User: How does this minibinder sit on its target, a putative bacterial zinc ribbon domain-containing protein?

Target: MNCESCAIPMPKPEDHGAGDITNKYCKFCAPDGNLRNREEVRQGWIKALMRWEKISIQEAEKKVDEAMPKMPAWRDS

Starting binder: MYENLSLEELAFELIKALKERKEDKINKILEVAEKKSPEVYEQFAKLAAFAAQYAGTDFTKLPGYFLLLEAIEEAVDKEQ

Co-folded model of the target and the binder:
Amino acid sequence: MNCESCAIPMPKPEDHGAGDITNKYCKFCAPDGNLRNREEVRQGWIKALMRWEKISIQEAEKKVDEAMPKMPAWRDS
Amino acid sequence: MYENLSLEELAFELIKALKERKEDKINKILEVAEKKSPEVYEQFAKLAAFAAQYAGTDFTKLPGYFLLLEAIEEAVDKEQ
């Protein structure tokens, strides 16, 4: 099963939010079992891309905004 | 050589090695990371597994890549 907010695989119970194998979101996207706020997630991904890819905020925003709506969790938000 | 790098420097090396698909380098970096910090290693290993699962596509465009980079950032910063 893959996370519906970010697509990472969740093969073990502990990979799921709150360790609940019925949770469709991973432990990173839903650490307490509830999906994180969309804008909080967006900002965190932008920041991480800027750091590790050494790109501008404008380029990071473009990459995140192109990818994020393709996931079931964010598609209709 | 990797043994002398900080966890931050190892993260940059891992990302480079994953994009180049250099399995020997990836495995060596993971080996070194595990000795330095099991918590950082866990995130590195997840990124490597993700990249392998999506090897037929550009995994750097996928939300899971962004997510795991964020997880690595948090783990590295906690250890420093």
């Amino acid at each position: 099963m893959n996370c519906e907010s970010c697509a990472i695989p969740m093969p073990k119970p502990e990979d799921h939010g709150a360790g609940d194998i019925t949770n469709k979101y991973c432990k990173f996207c839903a650490p307490d079992g509830n999906l994180r706020n969309r804008e909080e997630v967006r900002q965190g991904w932008i920041k991480a891309l800027m750091r590790w890819e050494k790109i501008s905020i404008q380029e990071a925003e473009k990459k995140v905004d192109e990818a994020m709506p393709k996931m079931p969790a964010w598609r209709d938000s | 050589m990797y043994e002398n790098l900080s966890l931050e420097e190892l993260a940059f090396e891992l990302i480079k090695a994953l994009k180049e698909r250099k399995e020997d380098k990836i495995n060596k970096i993971l080996e070194v990371a595990e000795k330095k910090s099991p918590e950082v290693y866990e995130q590195f290993a997840k990124l490597a597994a993700f990249a392998a699962q999506y090897a037929g596509t550009d995994f750097t465009k996928l939300p899971g890549y962004f997510l795991l980079l964020e997880a690595i950032e948090e783990a590295v910063d906690k250890e420093q």

Model: The binder's fourth helix supplies most of the interface, meeting the target's Cys6, Ile8, Phe28, Trp45, Leu49 and Trp52. Its first helix also flanks Trp52, while its third runs past the target's Ile8 and Lys27. All structures and binding effects here are computed, with no experiment behind them. Each trial mutates the parent sequence, meaning the best binder so far.

User: Is complex formation favoured by tyrosine 65 to phenylalanine?

Model: Favoured, by prediction, and this becomes the parent sequence. The fourth-helix ring gives up its hydrogen bond to the target's Glu53 but stays against that residue and gains Leu49. The added nonpolar contact may outweigh the lost bond.

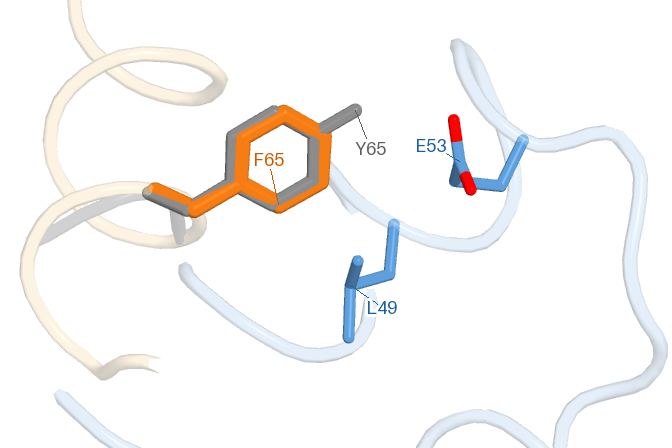
Tyrosine 65 to phenylalanine beside target Leu49 and Glu53, with the old side chain gray, the new one orange and target residues blue. The close-ups each come from a single predicted structure, whose polar contacts are dashed; the text counts only contacts that most of the models share.

User: If the parent sequence acquires lysine 25 to glutamate and phenylalanine 65 to tyrosine, where does binding move?

Model: Downward, most likely. Position 25, in the second helix, has no lasting target contact either way. Tyr65 regains its bond to the target's Glu53 and loses Leu49. Undoing the earlier gain could explain the drop, though this pair cannot separate the effects.

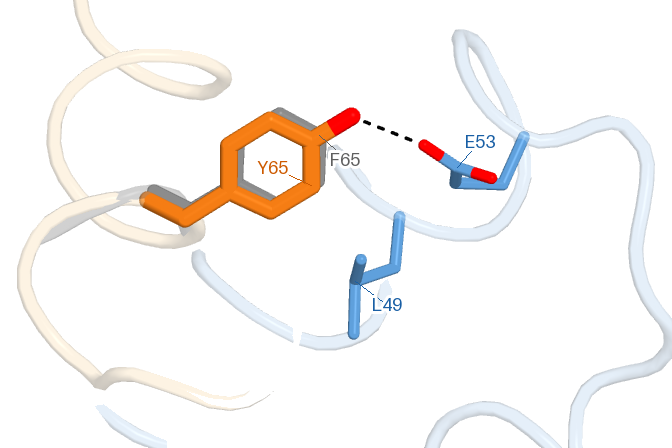
Phenylalanine 65 to tyrosine beside target Leu49 and Glu53.

User: Do glutamate 8 to serine and phenylalanine 66 to isoleucine hurt binding?

Model: Yes, predicted binding suffers badly. Ser8, in the first helix, loses the salt bridge to the target's Arg51 and only grazes Trp52. Ile66 keeps the target's Trp45 and Leu49 but misses Lys63, Val64 and Ala67, which the ring reaches. Either shortening could be costly.

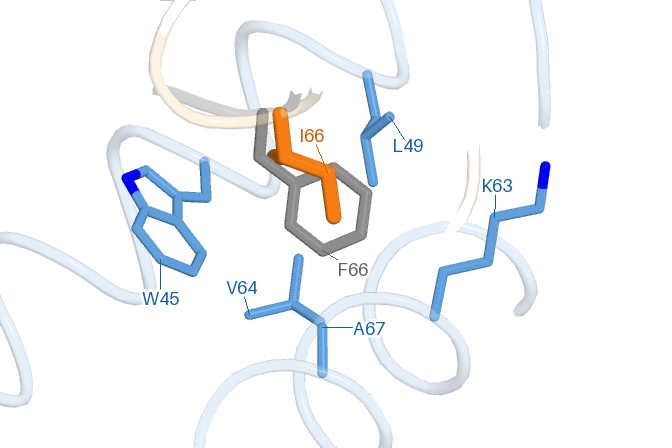
Phenylalanine 66 to isoleucine among target Trp45, Leu49, Lys63, Val64 and Ala67.

User: Does leucine 67 to proline reduce affinity?

Model: Yes, modelled affinity falls sharply. Leu67 nestles among the target's Cys6, Ile8, Phe28, Cys29 and Trp45. Proline loses Ile8 and Cys29, and the binder's Lys46 and Phe50 lose contacts too. Lacking a backbone amide hydrogen, proline probably distorts the main binding helix.

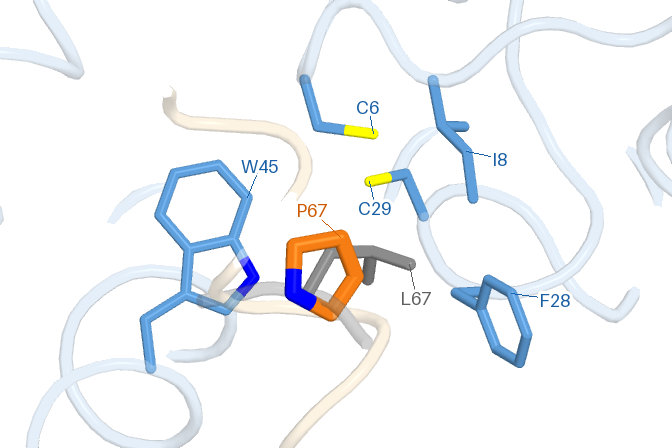
Leucine 67 to proline among target Cys6, Ile8, Phe28, Cys29 and Trp45.

User: Is the binder worse after lysine 25 to glutamate alone?

Model: No, it is predicted to bind about the same, and the parent sequence stays. Neither side chain engages the target. This points to Tyr65 as the cause of the drop when the two come together.

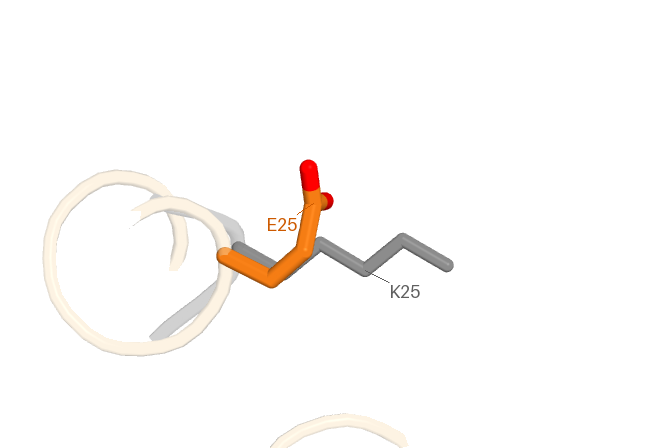
Lysine 25 to glutamate, with no target residue near enough to draw.

User: Is complex formation favoured or disfavoured by leucine 68 to arginine?

Model: Disfavoured, in the models. Leu68 rests against the target's Ile8, whereas arginine only brushes Ile8 and Phe28, and the binder's neighbouring Leu67 loses the target's Trp45. A charged group seems ill suited to this greasy patch.

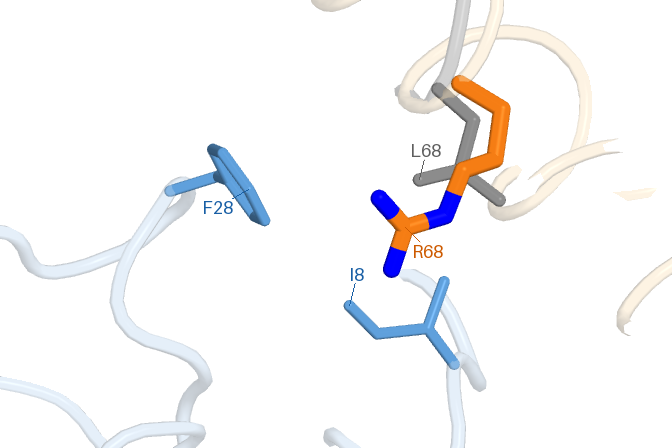
Leucine 68 to arginine near target Ile8 and Phe28.

User: Which way would binding go with glutamate 42 to glycine and leucine 69 to tyrosine?

Model: Steeply downward, most likely. In the parent sequence, Glu42 pairs with the target's Lys27, and Leu69 lies against its Trp52 with a backbone hydrogen bond. The variant cannot be placed reliably, so its contacts are unknown. A lost charge pair, a loosened third helix or crowding by tyrosine could each contribute.

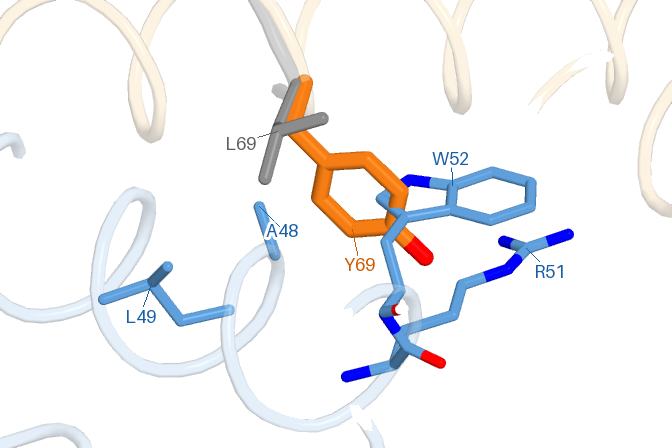
Leucine 69 to tyrosine, laid onto the parent sequence's pose, near target Ala48, Leu49, Arg51 and Trp52.

User: Does phenylalanine 50 to glutamine hurt binding?

Model: Yes, it hurts predicted binding. The third-helix ring covers the target's Ile8, while glutamine finds no stable partner. That nonpolar side chain apparently needs a nonpolar cover.

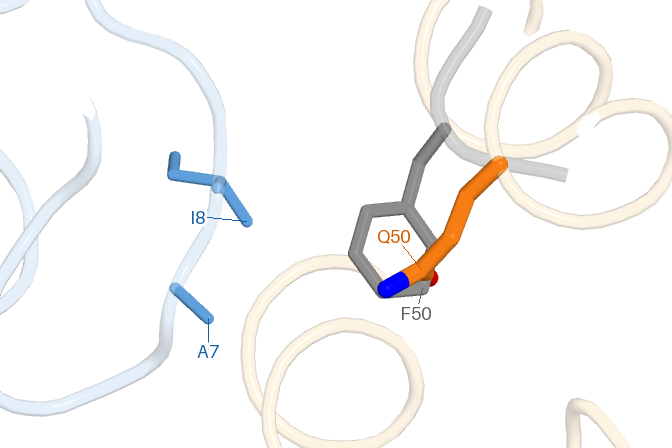
Phenylalanine 50 to glutamine near target Ala7 and Ile8.

User: Do glutamate 8 to alanine and phenylalanine 12 to proline reduce affinity?

Model: Yes, computed affinity drops. Ala8 cannot form the salt bridge to the target's Arg51. Pro12 still meets the target's Trp52 but loses Lys54, and may bend the first helix. Their shares of the loss are unresolved.

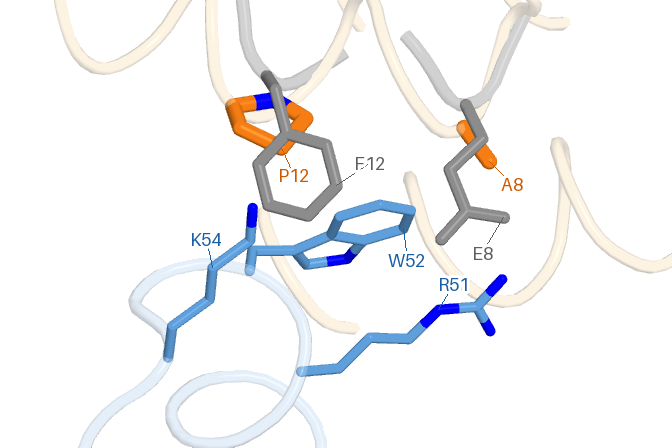
Phenylalanine 12 to proline and glutamate 8 to alanine near target Arg51, Trp52 and Lys54.

User: Is the binder worse after proline 63 to glutamate and phenylalanine 65 to tyrosine?

Model: Yes, it is predicted to bind far worse. Glu63 keeps proline's partners, the target's Cys6, Trp45, Ala67 and Met71, and adds a hydrogen bond to the Met68 backbone. Tyr65 again trades the target's Leu49 for a bond to Glu53. The contacts do not explain so large a fall, though burying a charge and removing proline from the helix's start may add to the tyrosine's cost.

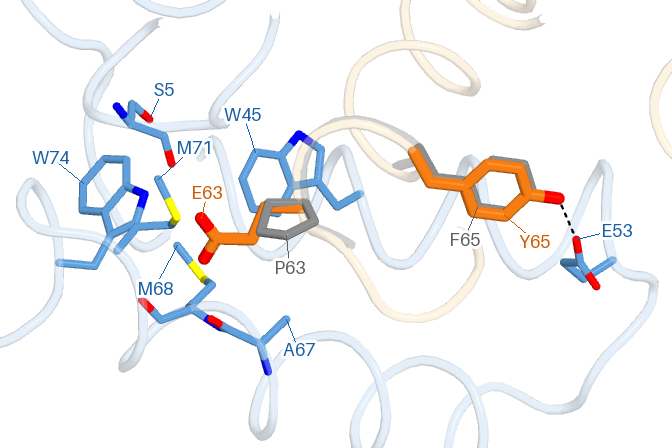
Proline 63 to glutamate and phenylalanine 65 to tyrosine, with target residues including Trp45, Glu53, Ala67, Met68 and Met71.

User: Does lysine 19 to leucine favour or disfavour the complex?

Model: The prediction is that it disfavours it. Lys19, in the first helix, forms a salt bridge with the target's Glu53. Leucine makes no lasting contact, which suggests the charge pair is useful.

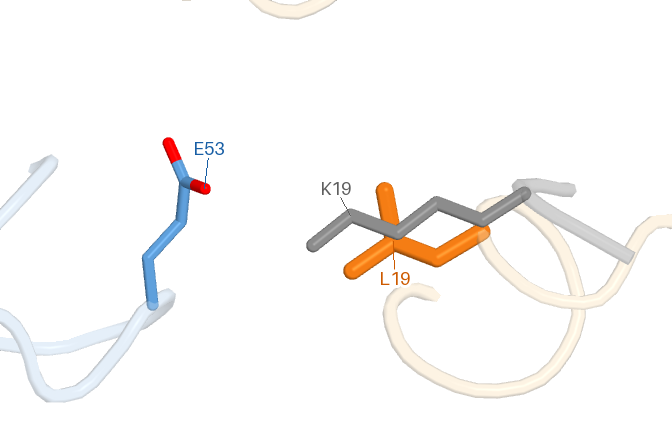
Lysine 19 to leucine near target Glu53.

User: Suppose the parent sequence acquires glutamine 80 to tryptophan. Where does binding move?

Model: Downward, most likely. The binder's terminal glutamine only skims the target's Arg51, and tryptophan settles against nothing. So small a change in contacts leaves the decline unexplained.

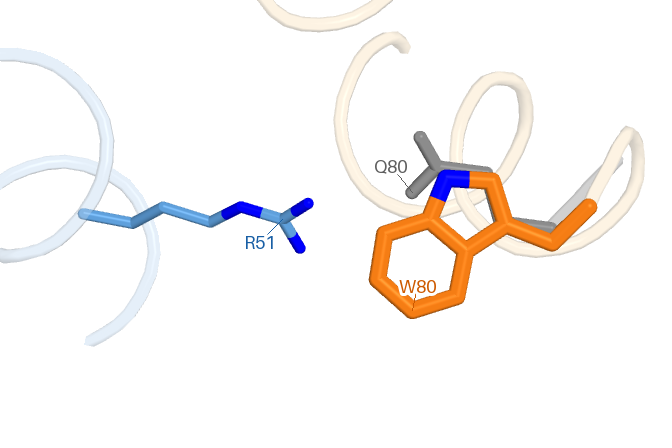
Glutamine 80 to tryptophan near target Arg51.

User: Does leucine 67 to lysine hurt binding?

Model: Yes, severely, according to the prediction. Lysine keeps the target's Cys6 and Phe28 but loses Ile8, Cys29 and Trp45. It probably pays heavily for bringing a charge into a nonpolar pocket, with the target's positive Arg36 nearby.

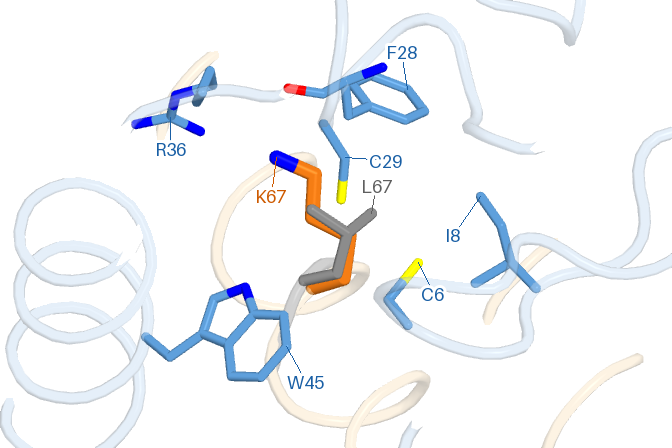
Leucine 67 to lysine among target Cys6, Ile8, Phe28, Cys29, Arg36 and Trp45.

User: Does phenylalanine 66 to leucine reduce affinity?

Model: Yes, it reduces modelled affinity. Leucine holds the target's Trp45, Leu49 and Val64 but falls short of Lys63 and Ala67, and the binder's Phe65 loses its contacts too. As the isoleucine variant hints, this site seems to need the ring's breadth as well as its greasiness.

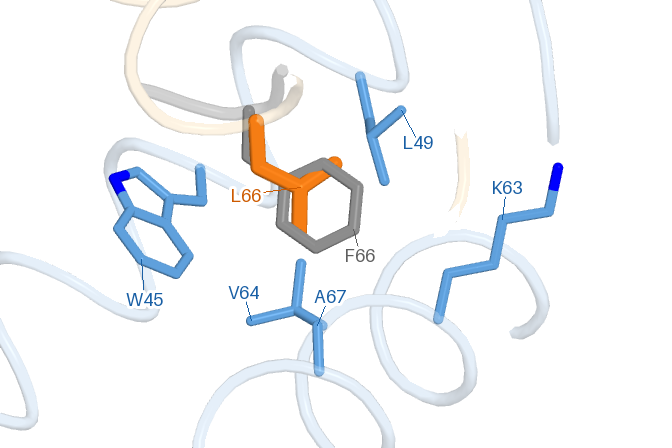
Phenylalanine 66 to leucine among target Trp45, Leu49, Lys63, Val64 and Ala67.

User: Is the binder worse after alanine 71 to glycine?

Model: No, expected binding is about the same, so the mutation is not kept. The fourth helix loses a methyl contact with the target's Phe28, and the binder's Lys46 loses its salt bridge to the target's Asp15. Neither appears essential.

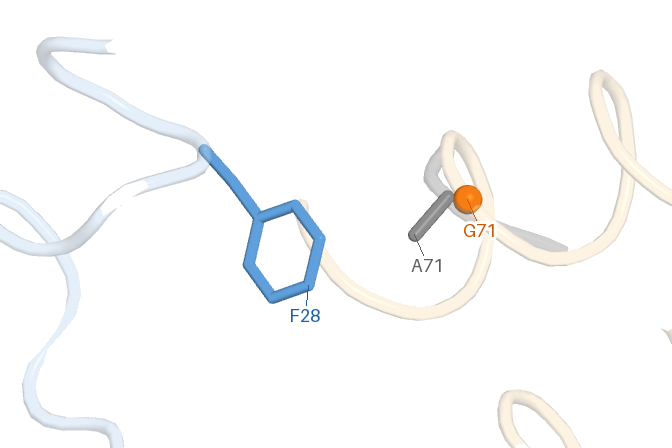
Alanine 71 to glycine near target Phe28.

User: Is complex formation favoured by lysine 46 to tyrosine with phenylalanine 65 to tyrosine?

Model: Favoured, in the models, and both mutations enter the parent sequence. Lys46, in the third helix, pairs with the target's Asp15 and touches Phe28, but sits near its like-charged Lys27. Tyr46 hydrogen bonds to Asp15 and lies against all of them, while the binder's Leu68 gains Phe28. Tyr65 restores its bond to the target's Glu53. Relieved repulsion and added ring contact are plausible reasons, since Tyr65 is less favoured earlier, but no trial isolates Tyr46.

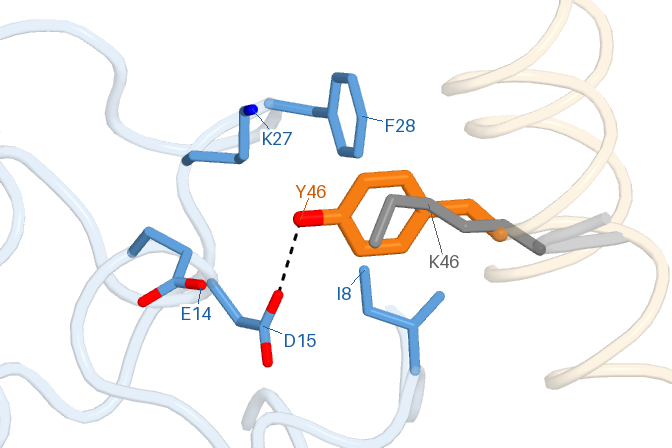
Lysine 46 to tyrosine beside target Asp15, Lys27 and Phe28.

User: Which direction would binding move with glutamine 53 to lysine?

Model: Probably nowhere, and the parent sequence stands. Both third-helix side chains lean on the target's Pro9, presumably through their carbon stems, so the tip seems to matter little.

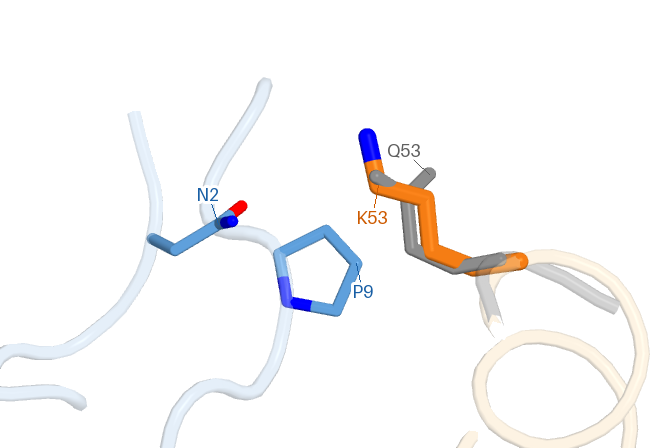
Glutamine 53 to lysine near target Asn2 and Pro9.

User: Does leucine 67 to valine hurt binding?

Model: No, it is predicted to help, and valine joins the parent sequence. It keeps the target's Cys6, Phe28 and Trp45 while losing Ile8 and Cys29. Proline keeps the same partners and fares badly, so contacts alone do not explain the gain. Valine may fit more comfortably, without proline's backbone strain or lysine's charge.

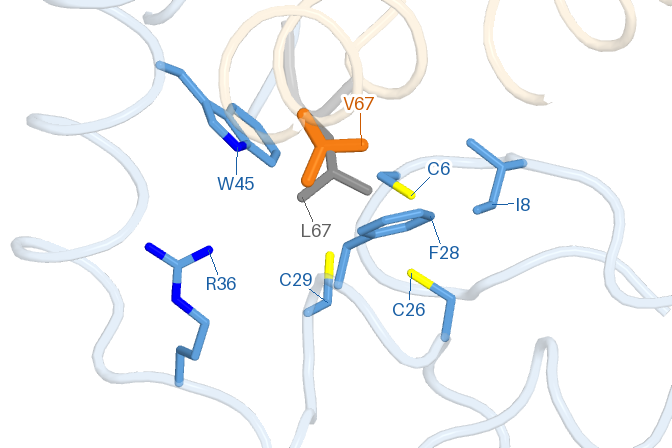
Leucine 67 to valine among target Cys6, Ile8, Phe28, Cys29 and Trp45.

User: Does glutamate 73 to isoleucine reduce affinity?

Model: No, computed affinity stays about level, and the mutation is not carried forward. On the fourth helix, salt bridges to the target's Lys47 and Arg51 give way to nonpolar contact with Lys47, Ala48, Arg51 and Trp52. The exchange may roughly balance.

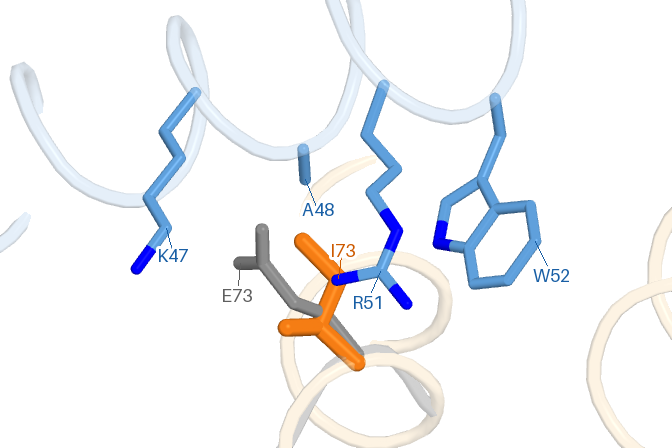
Glutamate 73 to isoleucine near target Lys47, Ala48, Arg51 and Trp52.

User: Which design is best overall?

Model: The one carrying lysine 46 to tyrosine and leucine 67 to valine, with position 65 back at its original tyrosine. It is predicted to bind far better than the start, with a confidently modelled interface.

Final binder: MYENLSLEELAFELIKALKERKEDKINKILEVAEKKSPEVYEQFAYLAAFAAQYAGTDFTKLPGYFVLLEAIEEAVDKEQ

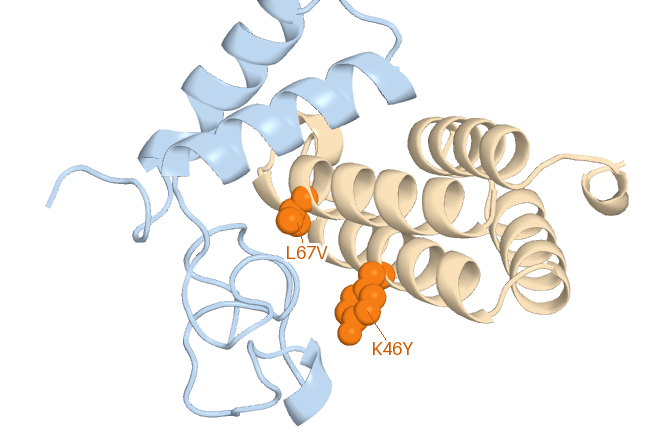
The final complex, with the target pale blue, the binder pale orange and side chains that differ from the start as orange spheres.

User: What does this target want from a binder?

Model: The predictions favour an intact fourth helix with well-fitted nonpolar side chains: the Phe66 ring against the target's Trp45 and Leu49, compact Val67 by its Cys6 and Phe28, and Leu68, alongside the third helix's Phe50, over its Ile8. Position 65 is aromatic in every design, and phenylalanine leads in the direct comparison but is untried alongside Tyr46.

Around that core, they favour the binder's Lys19 opposite the target's Glu53, and the best design sets Tyr46 against the target's Asp15, Lys27 and Phe28. The binder's Glu8, Phe12, Glu42, Pro63 and Leu69 look worth keeping, though each is changed only within a pair. Binder positions 25, 53, 71 and 73 tolerate the substitutions tried.

The predictions argue against charged or polar groups on the nonpolar patches, proline within the binding helices, smaller side chains at binder position 66 and tryptophan at the binder's tail.